Designing a Minibinder Against a Fungal But2 Domain Protein

The target was a ubiquitin 3 binding protein But2 C-terminal domain-containing protein from Sordariomycetes, possibly just one domain of it. Its binding site lay mostly on beta strands, with loops at the edges. All structures and outcomes here were computed, and none was tested by experiment.

Target sequence: MAEPVKVPGHNNATYGPVPKKDQLLHVEFVEMAPSPVPVDQIFFLYLRGVMPPSDKDLGTAKLSITLSVVLPDGQHEDPKTYTVPLCTTAFGDAAHLSIRNATGAYVDHLGGGTNDILVDCAIPSVFLQTGTWTFETVASLDDGTCLFAMSLTQWLEGRLNH

Starting binder, a helical protein of 82 residues: MTREERIKIIDKFIAEVKAEGKEKISKEDLKEIFRTALDKVGDDKKYLYNLVYIYIRAGLADLPIEDGVDLEDVSEEVEKEL

Computed backbone of the complex, before any changes:
């Protein structure tokens, strides 16, 4: 079995489930603030990645987040997957995703060369069961090309069913 | 002050720092950059700390930092002053 490969930077993420060699975006680092991720408090993610020269339509990029949990008694719940466009956007006041290019300008979509992806959001504990949560994040294009994929596993204390 | 206004303030401040043209950013420079950004964005320093850290990190990612100096360690030192 292959050992998980740590994503560079201040984070507790590992590459996968897509093998690192099959990911088109070359992740330079991921920074998380704070780390570990809290509940009920805004946290920030900063990914810097370098897109090699490509003919692919980067405007089709989407981000799929699969959430799963192992409860304290060892029970598993079925994973849930949420998919959104990978573009500069806000989800009300609760979450924001921004993309910056190599010049530091904010742009709508990923482009060639250096990209900075900046995310801020909060996880309301009222929607969580307490347990060991895994967040699998896969960015991909409509043709199935994987841009990046990584997994974060962390204990979170929730208030659902309290 | 809104989230967008704070980010614009930090981005403008980092542009000014880059315009100074320093060959390397020292530990003392980083502390002052962090303190100044915190002061510019508001009074709730504990709440704002991580926003400031991330946007300073993003803004300074391409600049040379003095050998042996870690931006995260410096930011923790400044946080202790709050």
């Amino acid at each position: 079995m292959a050992e998980p490969v740590k994503v560079p930077g201040h984070n507790n993420a590992t590459y996968g489930p897509v093998p690192k060699k099959d990911q088109l975006l070359h992740v330079e680092f991921v920074e998380m603030a704070p780390s570990p991720v809290p509940v009920d408090q805004i946290f920030f993610l900063y990914l810097r990645g370098v897109m090699p020269p490509s003919d692919k339509d980067l405007g089709t990029a989407k981000l799929s987040i699969t959430l799963s949990v192992v409860l304290p008694d060892g029970q598993h719940e079925d994973p849930k997957t949420y998919t959104v466009p990978l573009c500069t956007t806000a989800f009300g006041d609760a979450a924001h995703l921004s993309i910056r290019n190599a010049t530091g300008a904010y742009v709508d979509h990923l482009g060639g060369g250096t990209n900075d992806i900046l995310v801020d959001c909060a996880i309301p504990s009222v929607f969580l069961q307490t347990g060991t949560w895994t967040f699998e994040t896969v960015a991909s294009l409509d043709d199935g090309t994987c841009l990046f994929a990584m997994s974060l596993t962390q204990w979170l204390e929730g208030r659902l069913n309290h | 002050m809104t989230r967008e206004e704070r980010i614009k303030i930090i981005d403008k401040f980092i542009a000014e720092v880059k315009a100074e043209g320093k060959e390397k950013i020292s530990k003392e420079d980083l502390k002052e950059i962090f303190r100044t950004a915190l002061d510019k964005v508001g009074d709730d320093k504990k709440y704002l700390y991580n926003l400031v850290y991330i946007y300073i990190r993003a803004g300074l990612a391409d600049l040379p930092i003095e050998d042996g100096v870690d931006l995260e360690d410096v930011s923790e030192e400044v946080e202790k002053e709050l």

The site combined a hydrophobic patch, formed by target A33, F44, Y46 and L118, with charged residues including E31, R48, R100 and D120. The binder laid its third helix across the patch. Each step changed the best design so far, called the reference.

The first step made R3S, Y55R, R57Y and A58V. Binder R3 had bonded to target H96 and D120, Y55 had grazed Y106 and L118, R57 had formed a salt bridge with E31, and both R57 and A58 had rested on Y46. With these changes in place, predicted binding was far weaker than for the reference. No reliable pose emerged. Removing the arginines' salt bridges may have contributed, but no change could be singled out.

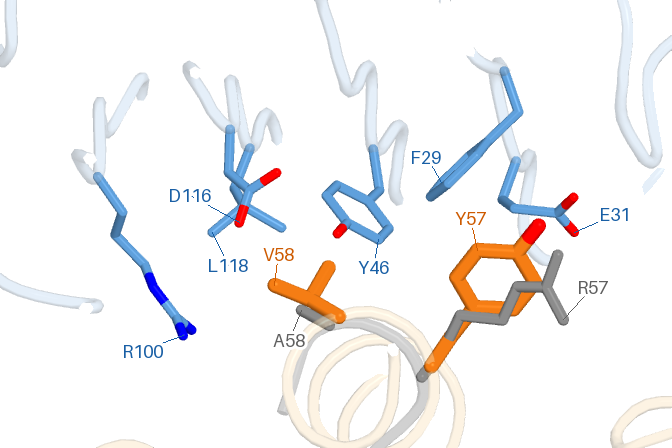
Binder changes A58V and R57Y, overlaid on the earlier pose near target F29, E31 and Y46, with old side chains gray, new ones orange and target residues blue. Dashes in these pictures mark polar contacts in a single prediction; the description keeps to bonds found in a majority of the models.

Next came A58V and D62S. Binder A58 had touched target Y46, and loop residue D62 had formed a salt bridge with R48. When the pair was applied, predicted binding fell sharply. V58 reached F29 as well as Y46, but S62 held nothing, and the binder shifted, losing hydrogen bonds to H96, Y106 and E31. The bridge to R48 may have helped fix its orientation.

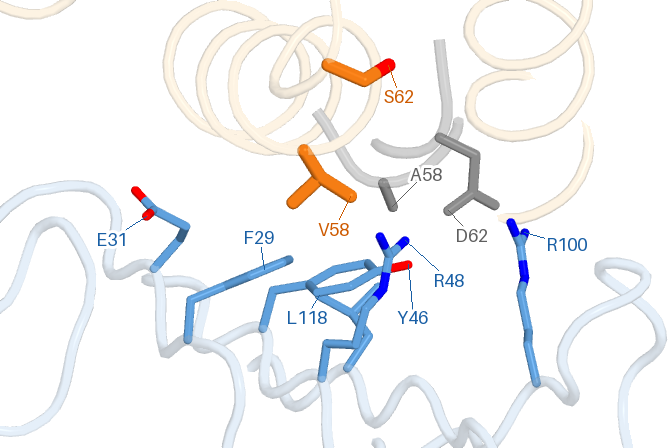
A58V and D62S near target F29, Y46 and R48.

The third step combined D11Y and G59A. In the binder's first helix, D11 had paired with target R100 and hydrogen-bonded to Y106, while G59 lay just within reach of R100. In predicted binding, this was a large setback. The model could not place the variant with confidence. Tyrosine cannot replace aspartate's charge, and even an added methyl at position 59 might have crowded R100.

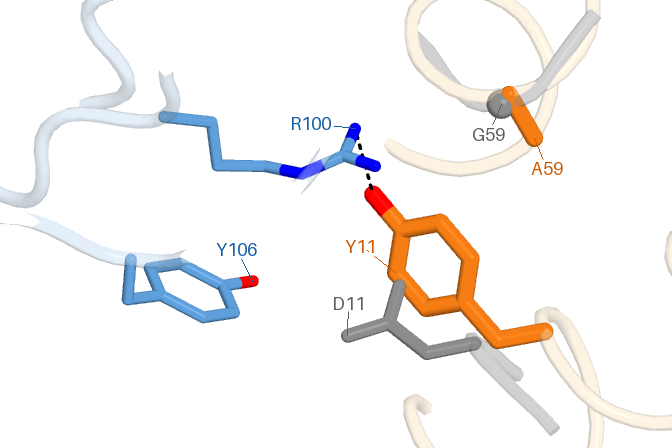
D11Y and G59A beside target R100 and Y106.

Step four made I14V, in the first helix, and I25L, in a loop. Neither old residue had steadily touched the target. Computationally, this binder compared favorably with the reference, and it took over that role. The new residues also stayed off the target, but binder Y55 settled against L118, while E72 lay near the like-charged E31. Altered packing within the binder may have helped, though the contacts did not establish why.

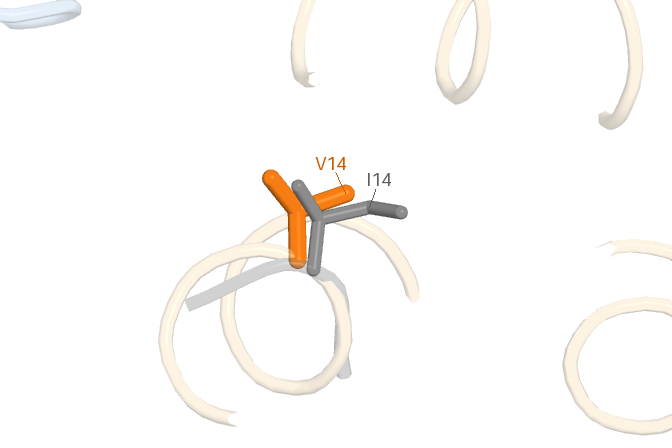
I14V, with no target residue close enough to draw.

Step five tried R57K and G59E. Binder R57 had lain against target Y46 and paired with E31, and G59 had skirted R100. With these adopted, the target was expected to be held much more weakly. No dependable pose was found. Lysine keeps the charge but lacks arginine's flat guanidinium group, and glutamate may not have fitted where glycine had.

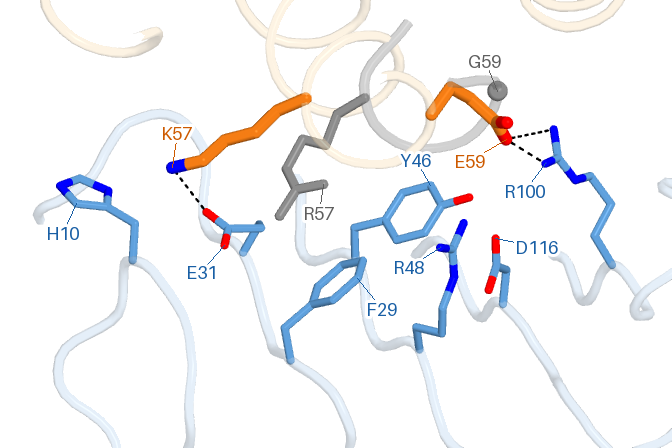
R57K and G59E near target E31, Y46 and R100.

Step six paired F13V with E72Y. Binder F13 had no lasting target contact, while E72, in the fourth helix, had hydrogen-bonded to target H10 but sat near E31. With both in place, predicted binding was stronger, and this became the reference. Y72 lay against H10, V13 stayed clear of the target, and binder I54 gained contact with E31. Relief of charge repulsion was a plausible cause, although F13V was not tested separately. Binder R57 lost its bridge to E31, so that pairing appeared dispensable.

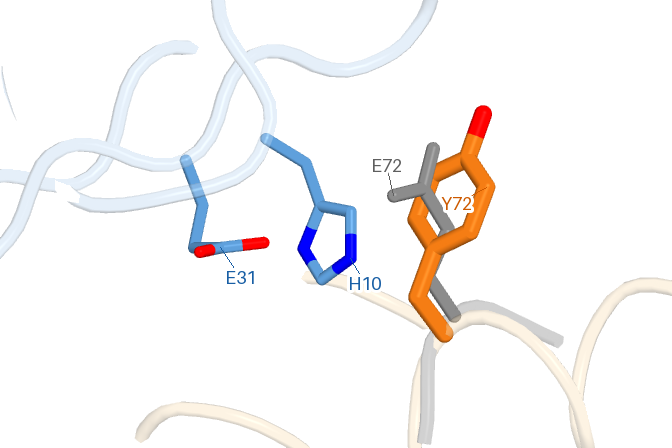
E72Y beside target H10 and E31.

Step seven introduced R3K and L51K. Binder R3 had engaged target H96 and D120, and L51 had leaned on F44. Once these were applied, computed binding dropped steeply. K51 still touched F44, and K3 kept the bridge to D120 but lost H96. Positive charge alone may not have sufficed at position 3, though a lysine beside F44 could also have been costly.

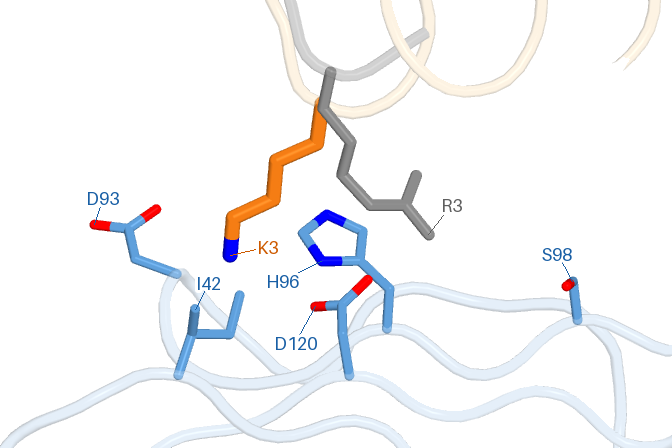
R3K near target H96 and D120.

Step eight made D11E, D62I, D70N and Y72I. Binder D11 and D62 had paired with target R100 and R48, respectively, while D70 had brushed H10 and Y72 had rested on it. For predicted binding, the set was far inferior to the reference. Its placement was uncertain, leaving no contacts to interpret. Isoleucine could not pair with R48, which echoed step two without isolating the cause.

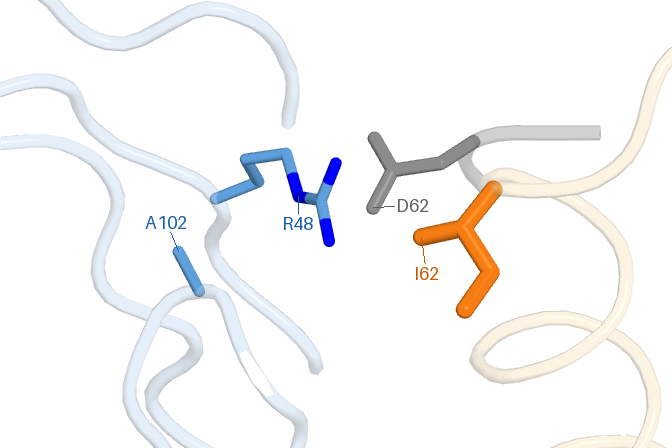
D62I, overlaid on the earlier pose near target R48 and A102.

Step nine brought Y53W and I54H. Binder Y53 had hydrogen-bonded to target E31, and I54 had nestled among E31, A33, F44 and Y46. In the computation, the variant bound very unfavorably compared with the reference. It found no convincing pose. A polar histidine probably suited the hydrophobic center poorly, and tryptophan lacked the tyrosine hydroxyl.

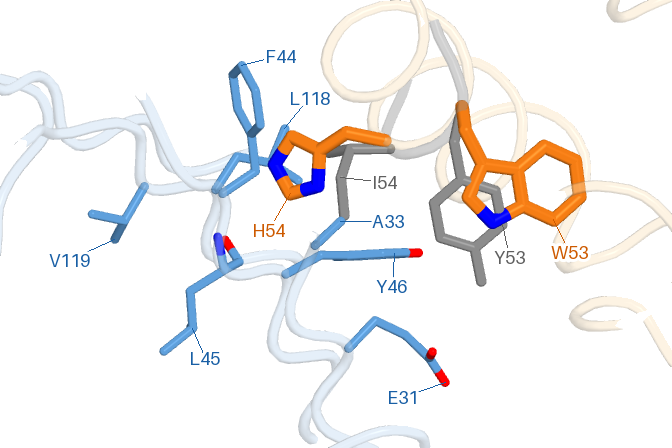
Y53W and I54H near target E31, A33, F44 and Y46.

Step ten made Y47E, Y49L, L63V and L71M. Binder Y47 had only skimmed target I42, and the others had made no steady target contact. With this set adopted, the target was predicted to be held more tightly, and the variant became the reference. None of the new residues engaged the target, but binder Y53 regained A33 and Y55 reached R100. The third helix may have seated better, an indirect effect attributable only to the group.

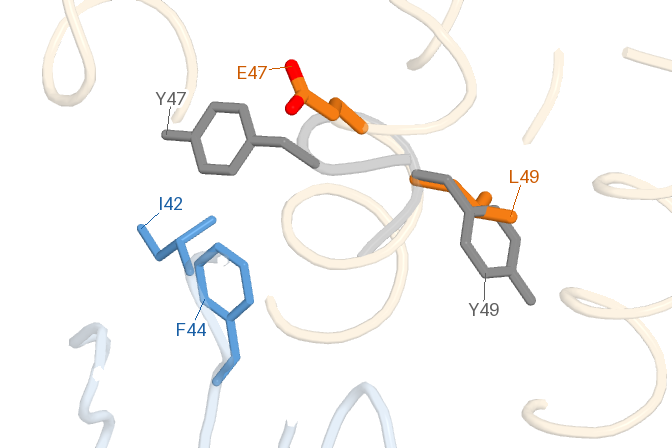
Y47E and Y49L near target I42 and F44.

Step eleven combined L49Y, N50E, I54V and A58R. Binder L49 had been off the interface, N50 had touched target A33 and F44, I54 had filled the central patch, and A58 had met Y46. With these in place, modelled binding was much weaker. E50 added P34, but V54 kept only F44 of its former partners while reaching L118. R58 hydrogen-bonded to Y106 yet approached the positive R100. Poorer central packing and charge repulsion were both plausible causes.

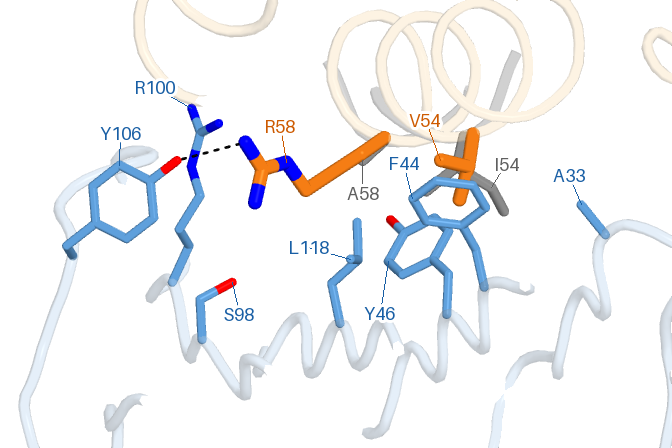
I54V and A58R near target F44, Y46, R100 and Y106.

Step twelve tried R3E and Y53M. Binder R3 had held target H96 and D120, while Y53 had bonded to E31 and touched A33. When these were applied, expected binding declined greatly. The binder shifted, leaving E3 faintly touching H10 and M53 against Y46. Glutamate would likely repel D120, and methionine could not supply the hydrogen bond to E31.

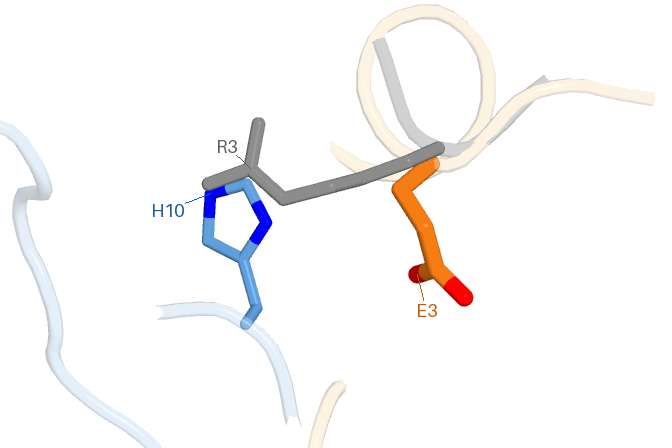
R3E near target H10, with the old binder overlaid on the new pose.

Step thirteen made N50V and Y55T. Binder N50 had lain against target A33 and F44, and Y55 against R100 and L118. In terms of predicted binding, this was a major loss. No trustworthy pose resulted. Threonine was probably too short to replace the ring, and both new residues are beta-branched, which tends to destabilize helices.

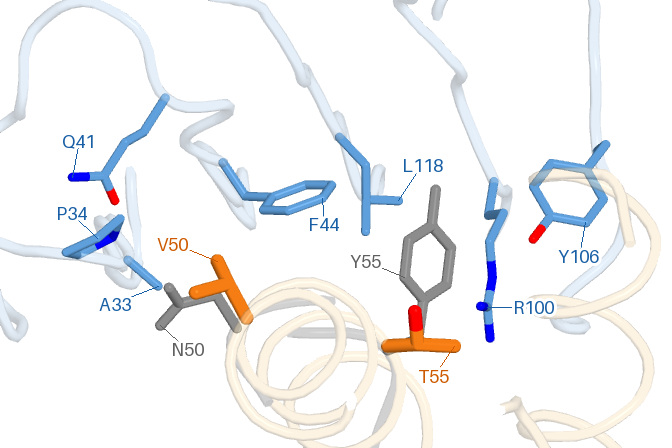
N50V and Y55T near target A33, F44, R100 and L118.

Step fourteen paired L51E with A58V. Binder L51 had contacted target F44, and A58 had contacted Y46. Computationally, the variant bound comparably to the reference, which was retained. E51 still touched F44, and V58 added R100 and L118, while binder I54 lost E31 and Y55 lost R100. Gains and losses may have cancelled. This tolerance suggested that D62S had mattered more than A58V in step two, although the background differed.

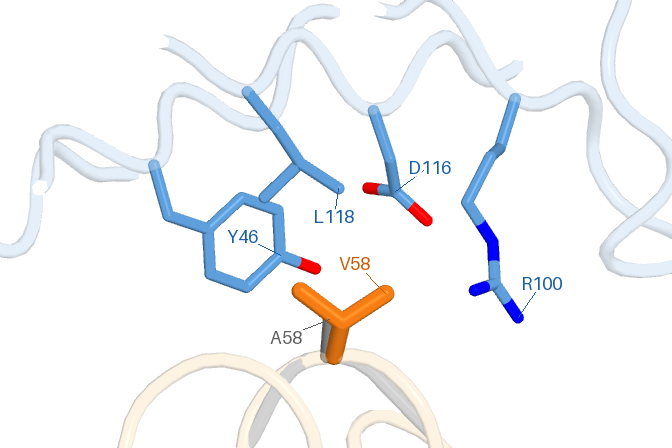
A58V near target Y46, R100 and L118.

Step fifteen changed the same neighbors of target F44 and Y46, using L51V and A58I. With these adopted, the predicted hold on the target was weaker. V51 kept F44, and I58 reached Y46, R100 and D116, but binder I54 lost E31 and A33, and Y55 lost R100. The extra bulk at position 58 may have lifted the helix from the patch.

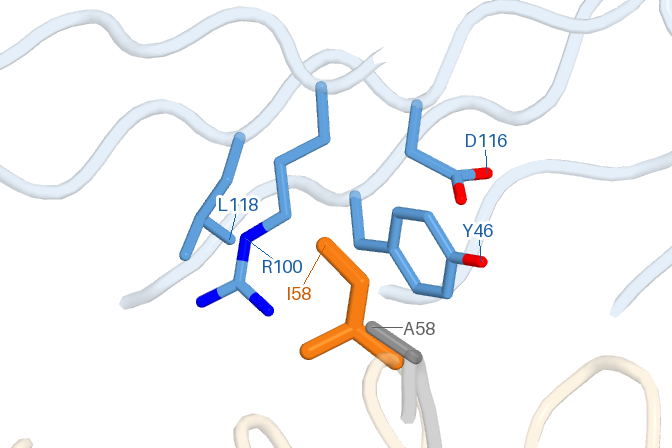
A58I near target Y46, R100 and D116.

Step sixteen made Y55L and A58Y. Binder Y55 had rested on target R100 and L118, and A58 on Y46. With the pair in place, predicted binding was far weaker. Y58 spread across Y46, Y106, D116 and L118 and hydrogen-bonded to R100, while L55 scarcely reached L118. The new contacts apparently could not offset crowding or the loss of the ring at position 55.

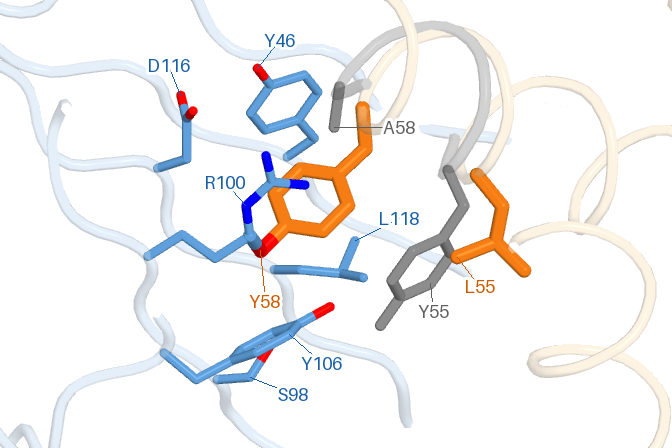
Y55L and A58Y near target Y46, R100, Y106 and L118.

The best design was therefore that of step ten, carrying F13V, I14V, I25L, Y47E, Y49L, L63V, L71M and E72Y. Its interface was modelled with confidence, and its predicted binding was far better than at the start.

Final binder: MTREERIKIIDKVVAEVKAEGKEKLSKEDLKEIFRTALDKVGDDKKELLNLVYIYIRAGLADVPIEDGVDMYDVSEEVEKEL

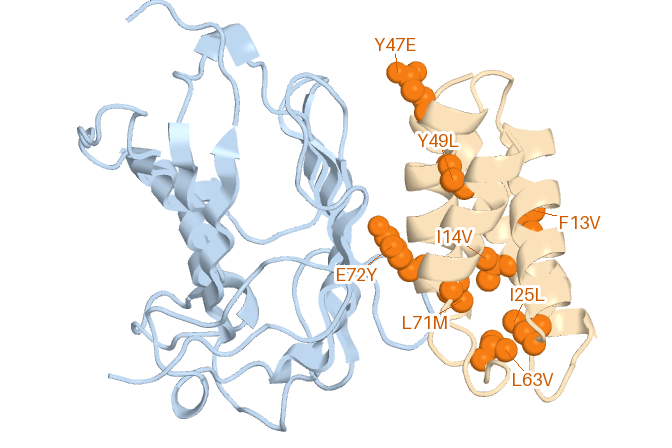
The final complex, with the target pale blue, the binder pale orange and side chains that differ from the start as orange spheres.

The predictions favored a helix fitted closely to the target's hydrophobic patch, though changes were always grouped, so individual preferences remained inferences. At the center, they favored binder I54 against A33, F44 and Y46, flanked by N50 and L51, with a small residue at 58 and glycine at 59. Binder Y53 supplied a hydrogen bond to E31, Y55 a ring against R100 and L118, and R57 a long side chain over F29 and Y46. Around the rim, they favored binder R3 for H96 and D120, aspartates at 11 and 62 for R100 and R48, and D70 with an uncharged Y72 at H10. They disfavored removing those rim salt bridges, placing like charges together, shrinking position 54 or making it polar, and adding much bulk at 58. The predicted gains came from keeping the central residues intact and adjusting the binder's periphery and positions away from the interface.